The target is an SRPBCC family protein from Alphaproteobacteria. Its binding site lies between a sheet and the neighbouring helices, with a largely hydrophobic lining and a rim of polar and charged residues.

Target sequence: MADFDTVHETLVFERDFTCTRAALFEAFADPVARARWGQPSDTAVIIFDAADFRVGGSDRSRCGTKKNPEFQVDATYLDIQPGTRIVYSERVAKGDMPLSAALYTIEFGARGEKALLQVTVQIAAFVGADMVVGVKQGFDAALENLSREFER

The starting design is a 63-residue minibinder: SKRGLSKMDNMEATIFEYIMLEFIREYLKRRGYSDEEIEEMIRNMDDDEMNELVDKFLEEVRQ

In silico complex, binder last:
Amino acid sequence: MADFDTVHETLVFERDFTCTRAALFEAFADPVARARWGQPSDTAVIIFDAADFRVGGSDRSRCGTKKNPEFQVDATYLDIQPGTRIVYSERVAKGDMPLSAALYTIEFGARGEKALLQVTVQIAAFVGADMVVGVKQGFDAALENLSREFER
Amino acid sequence: SKRGLSKMDNMEATIFEYIMLEFIREYLKRRGYSDEEIEEMIRNMDDDEMNELVDKFLEEVRQ
Repeated sequence: MADFDTVHETLVFERDFTCTRAALFEAFADPVARARWGQPSDTAVIIFDAADFRVGGSDRSRCGTKKNPEFQVDATYLDIQPGTRIVYSERVAKGDMPLSAALYTIEFGARGEKALLQVTVQIAAFVGADMVVGVKQGFDAALENLSREFER
Repeated sequence: SKRGLSKMDNMEATIFEYIMLEFIREYLKRRGYSDEEIEEMIRNMDDDEMNELVDKFLEEVRQ
């Protein structure tokens, strides 16, 4: 095997939501909504230092423990089709150490009274497979939080 | 402590909390702790301890 340590994976998340397609899209477009559903209530935080939801715009956030959110996240929007698709690149670092780079493709559909979501993450994890495991588990948990937001 | 158990039972976490916990769990697993011991240790950690173990894990895998 080669001595390169980077792990490459494609993750796909599919989920139904009891909401409209437009409401689901807005939950991803609005940084206030993203911070709310992407964060556990008491122990972790997402703080957006910048947010610019447009093609070519960028988000910058700090994530992690509430007192010391030491992960730096930079995202750049590559494609936005209102109500149907969002594509962004994402770079994650802790201090000066880069951890991953990824492409997120978020697609929104509808079936009857439900919104359908598919998120495809194509990730290069510079620190190995444990990063990918964490991303998968964390994104599943975040989507569960989002489901609860629409259940009232 | 509420950090590990209560939050996991309520299924409320950020992506990065799960990434951080996965790094900590793997670090401790490599040192021979059981899953039960690891979860108890995590329940008793504060933010500084968690970040320290994350740093140790990242330094270890970088080498």

All structures and binding effects described here are computed, and none has been measured. The binder meets the site with helices 1 and 3. Each round applies substitutions to the template, the best design so far, and is judged against it.

Round 1 changes Asn10 to Ala in helix 1, and the calculation is indifferent. A backbone hydrogen bond to target Arg148 disappears and alanine finds no lasting partner, while binder Val61 picks up target Val127. The starting design remains the template.

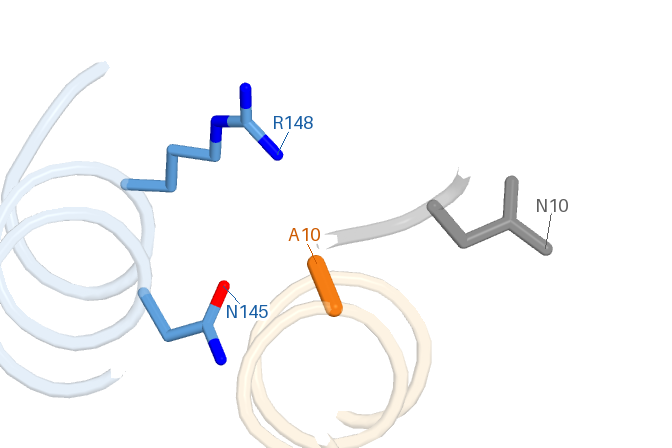
Asn10 to Ala near target Asn145 and Arg148, with the old binder overlaid on the new pose (old side chain gray, new orange, target residues blue). Each close-up shows one of several predicted models, with close polar atoms joined by dashes; the discussion ignores those that don't recur across predictions.

Round 2 combines Leu5 to Met with Glu26 to Arg, and the modelled interface improves. Loop position 5 holds no stable contact before or after. In helix 1, Glu26 places a negative charge beside target Asp130, whereas arginine forms a salt bridge with it. Turning repulsion into attraction is a plausible explanation, though neither substitution is tested alone. Both enter the template.

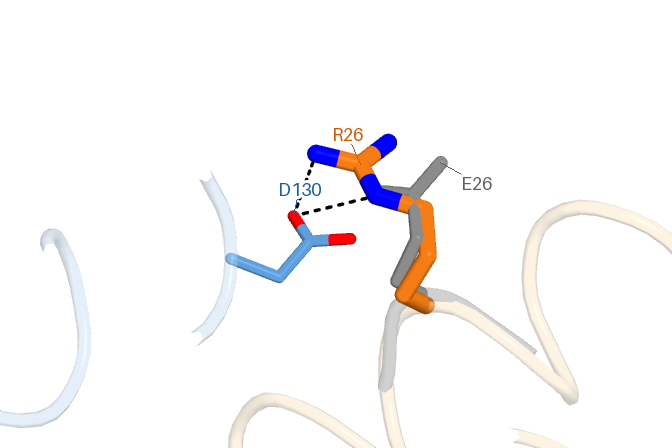
Glu26 to Arg beside target Asp130.

In round 3, Asp9 to Asn with Asn10 to Phe is predicted to be tolerated, without gain. Binder position 9 gives up hydrogen bonds to target Ala35, Gly38 and Ser41 and only grazes Arg34. The phenylalanine lies against target Phe28, Arg34 and Trp37, so aromatic packing may offset the lost bonds. Neither is kept.

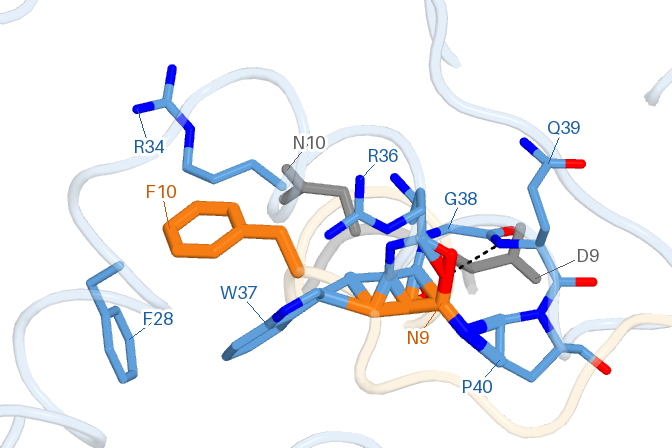
Asp9 to Asn and Asn10 to Phe near target Phe28, Arg34 and Trp37, with the old binder overlaid on the new pose.

Round 4 repeats Asn10 to Ala, which is now favored by the calculation and kept. In this template the asparagine rests against target Arg34, Ala35 and Ile46, while alanine sits on Pro40. The binder shifts, and its Lys7 reaches target Ala27 and Leu146 and pairs with Glu149. The smaller side chain may allow this new seating, but round 1 shows that the benefit depends on the surrounding sequence.

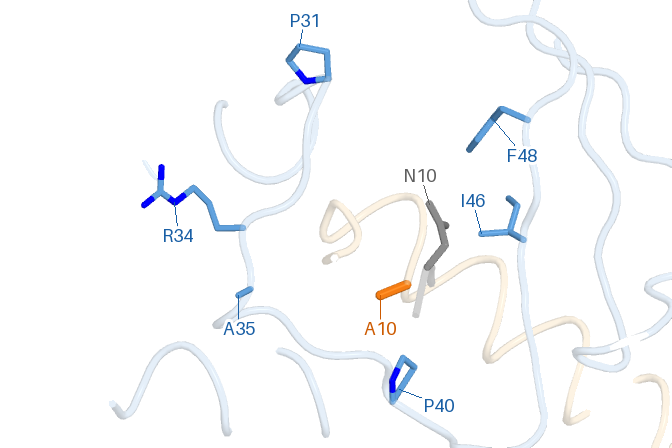
Asn10 to Ala among target Arg34, Ala35, Pro40 and Ile46.

Round 5 makes Asp47 to Gln and Met50 to Ala in helix 3, and the modelled interface deteriorates. Asp47 hydrogen-bonds to the backbone of target Lys66 and Lys67, a role well suited to a short carboxylate, while glutamine bonds to the Thr43 backbone instead. Alanine loses methionine's contacts with target Thr43 and Thr65, and the binder moves. Either loss could be responsible, and the pair is dropped.

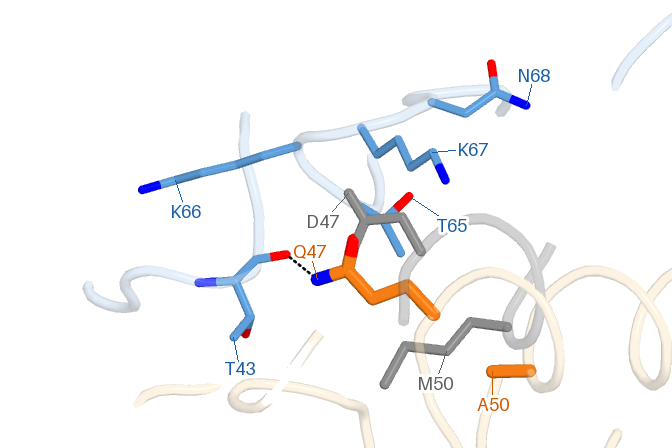
Asp47 to Gln and Met50 to Ala near target Thr43, Thr65, Lys66 and Lys67.

Glu22 to Gln, in round 6, makes no appreciable computed difference. This helix 1 position exchanges a like-charge approach to target Asp130 for a hydrogen bond, keeping its contact with Val133 but losing Gly134. The contacts do not explain why easing the repulsion brings no gain. Glu22 stays.

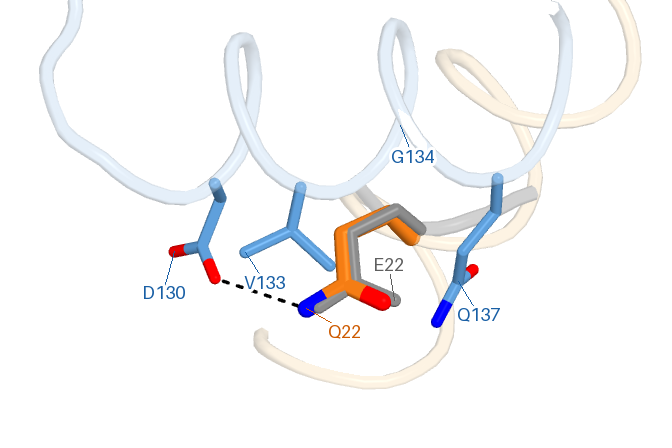
Glu22 to Gln near target Asp130, Val133 and Gly134.

Round 7 pairs Ile15 to Leu with Ile19 to Arg and is predicted to be severely damaging. The isoleucines fit against a target helix, Ile15 at Gly138 and Phe139, and Ile19 at Met131, Gly134 and Val135. The variant cannot be placed reliably and is discarded. Burying arginine's charge on this nonpolar surface is a likely cause, although leucine's different branching may contribute.

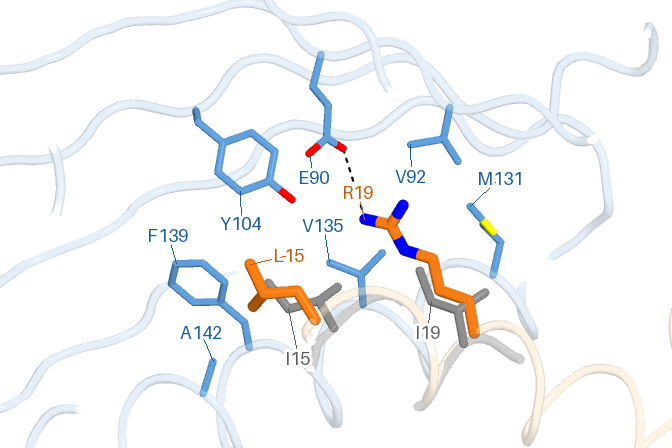
Ile15 to Leu and Ile19 to Arg near target Met131, Val135 and Phe139.

Round 8 brings Met8 to Tyr and Tyr18 to Gly, a pair the calculation disfavors. Met8 touches target Phe28 and Tyr88, but its replacement settles on nothing. Tyr18 covers target Gln137, Gly138 and Ala141, whereas glycine only brushes that helix and may also destabilize binder helix 1. The binder changes position, and the two effects cannot be separated. The template stands.

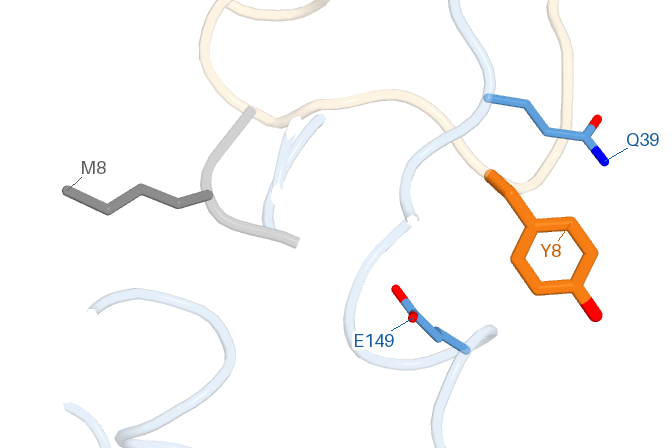
Met8 to Tyr near target Gln39 and Glu149, with the old binder overlaid on the new pose.

Asp55 to Gln, in round 9, leaves the modelled interface about as good as before. This helix 3 residue trades a salt bridge with target Lys94 for a hydrogen bond, and no longer holds a negative charge near target Glu70. The two effects may cancel. Asp55 is retained.

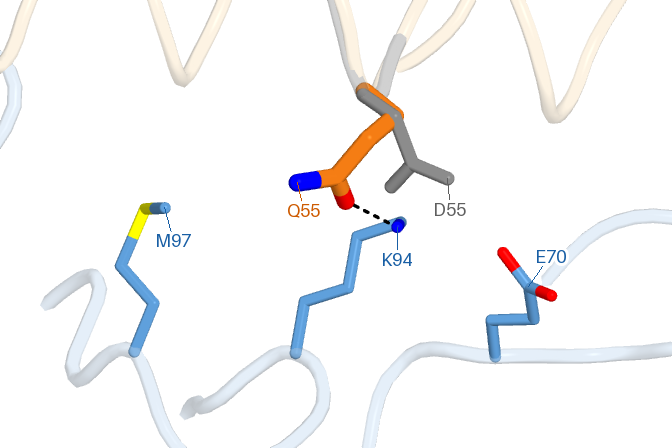
Asp55 to Gln near target Glu70, Lys94 and Met97.

Round 10 changes Ala10 to Ile, which is predicted to be damaging. The side chain meets target Trp37 instead of Pro40, binder Lys7 loses its bridge to target Glu149, and binder Met8 leaves target Tyr88. The branched residue seems to disturb its neighbours in this seating. Size alone is an incomplete explanation, since phenylalanine is tolerated in the different setting of round 3. Alanine stays.

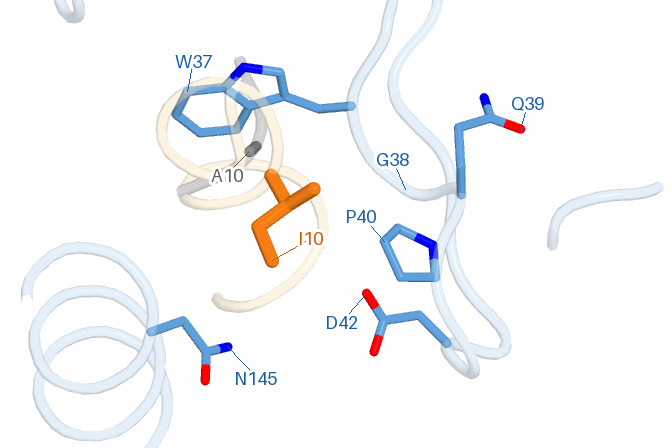
Ala10 to Ile near target Trp37 and Pro40.

In round 11, Arg26 to Lys is neutral in the calculation. Lysine preserves both the packing and the salt bridge with target Asp130, suggesting that either positive side chain serves. The template keeps arginine.

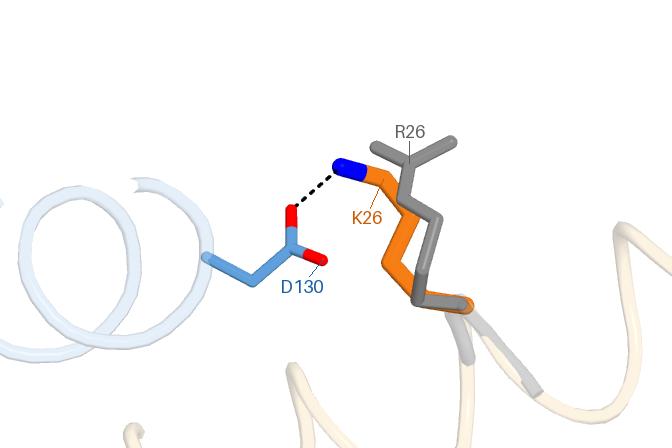
Arg26 to Lys beside target Asp130.

Round 12 tries Glu12 to Met in helix 1, and the modelled interface holds level. Both residues contact target Ile46, and methionine removes a like charge near target Glu90. Why this brings no benefit is unclear from the contacts, and it is not adopted.

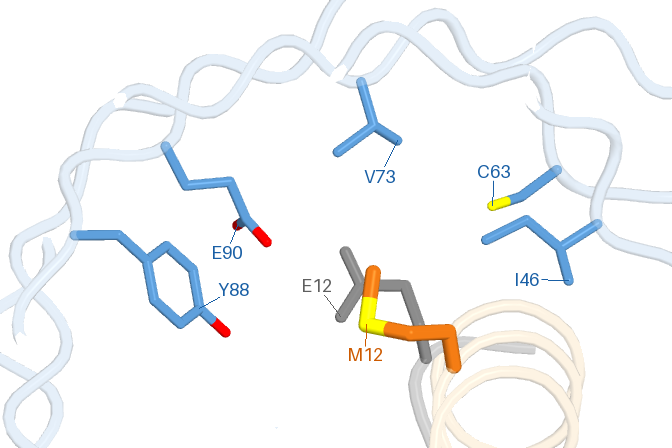
Glu12 to Met near target Ile46 and Glu90.

With Asp47 to Glu and Val54 to Gly in round 13, the modelled interface deteriorates sharply. Glutamate still touches target Thr65 but loses the bonds to the Lys66 and Lys67 backbone, as glutamine does, which suggests that they need aspartate's shorter reach. Glycine gives up valine's contact with target Lys94 and may weaken helix 3. The binder shifts, and neither substitution can be blamed alone. Both are dropped.

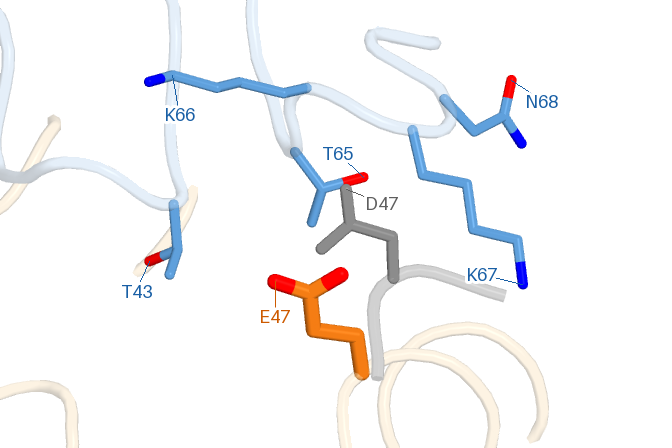
Asp47 to Glu near target Thr65, Lys66 and Lys67.

Round 14 changes Ile15 to Pro, which the calculation strongly disfavors. Proline stays against target Gly138 but exchanges Phe139 for Ala142 as the binder moves. Lacking a backbone amide hydrogen, it probably distorts helix 1 in the middle of the interface, besides offering less hydrophobic surface. Ile15 remains.

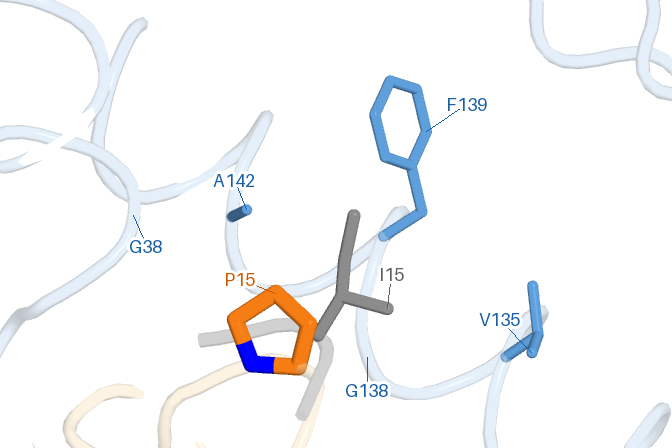
Ile15 to Pro near target Gly138, Phe139 and Ala142.

Lys7 to Ala, in round 15, is predicted to be advantageous and joins the template. At the start of helix 1, alanine forfeits the salt bridge with target Glu149 but keeps Ala27, Trp37 and Leu146, adds Phe28, and forms a main-chain hydrogen bond with the Ala27 backbone. A small residue apparently lets the helix tuck closer into this hydrophobic patch. The bridge, also lost in several disfavored variants, is therefore dispensable in the model.

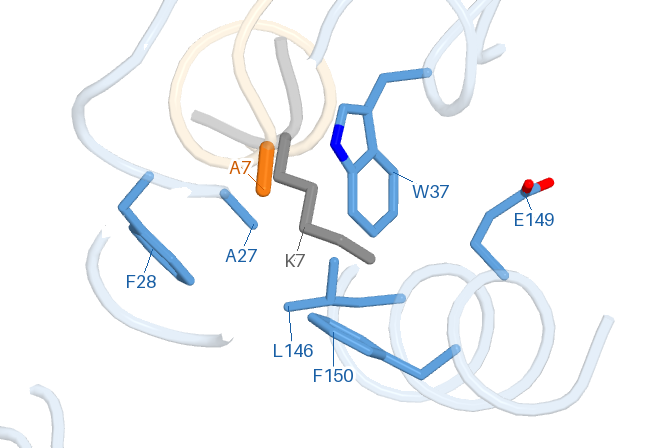
Lys7 to Ala among target Ala27, Phe28, Trp37, Leu146 and Glu149.

Round 16 combines Arg26 to Asn with Met50 to Thr, and predicted binding is essentially unchanged. Asparagine hydrogen-bonds to target Asp130 in place of the salt bridge, and threonine keeps target Thr65 but not Thr43. Binder Arg30 also loses its bridge to Asp130, while binder Asp48 gains one with target Lys67, possibly compensating. The template is unchanged.

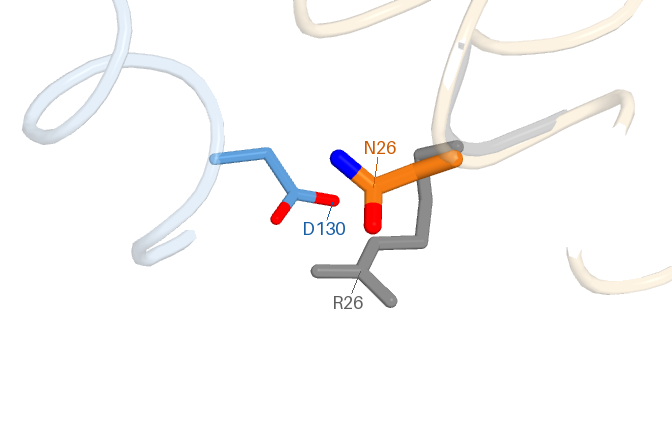
Arg26 to Asn beside target Asp130.

The best design is the template from round 15, which carries Leu5 to Met, Lys7 to Ala, Asn10 to Ala and Glu26 to Arg. The calculation strongly favors it over the start and models its interface with confidence.

Its sequence is: SKRGMSAMDAMEATIFEYIMLEFIRRYLKRRGYSDEEIEEMIRNMDDDEMNELVDKFLEEVRQ

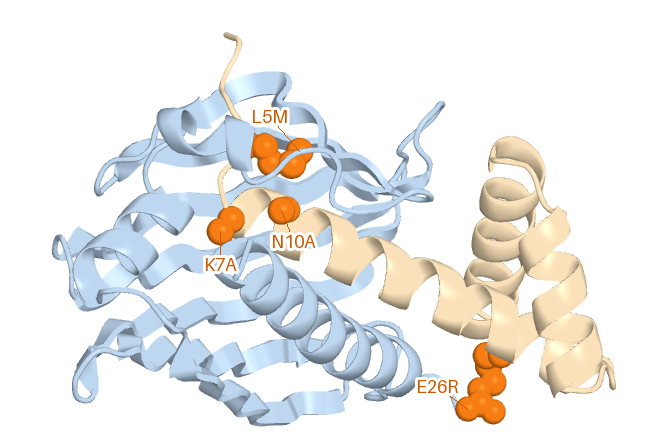
The whole final complex, with the target pale blue, the binder pale orange and the side chains that differ from the start as orange spheres.

Against this target, the predictions favor an unbroken helix 1 with a hydrophobic face. Binder Met11, Ile15, Tyr18 and Ile19 follow the target helix from Met131 to Leu146, while binder Phe16, Met20 and Phe23 gather around target Phe71. The roles of Met11 and those last three rest on contacts alone. Alanine suits binder position 7, beside target Ala27 and Phe28, and in this background also position 10, beside target Pro40. At position 26, designs offering target Asp130 a positive or neutral hydrogen-bond donor fare better than those with glutamate, although removing like charges at binder positions 12, 22 and 55 brings no predicted gain.

On helix 3, the favored design keeps Asp47 against the backbone of target Lys66 and Lys67, with hydrophobic Val54 and Leu58 on target Lys94. The predictions argue against proline at binder position 15 and isoleucine at 10. With less certainty, because these come from paired substitutions, they also discourage a charge at 19, a longer side chain at 47, tyrosine at 8, alanine at 50, and glycine at 18 or 54.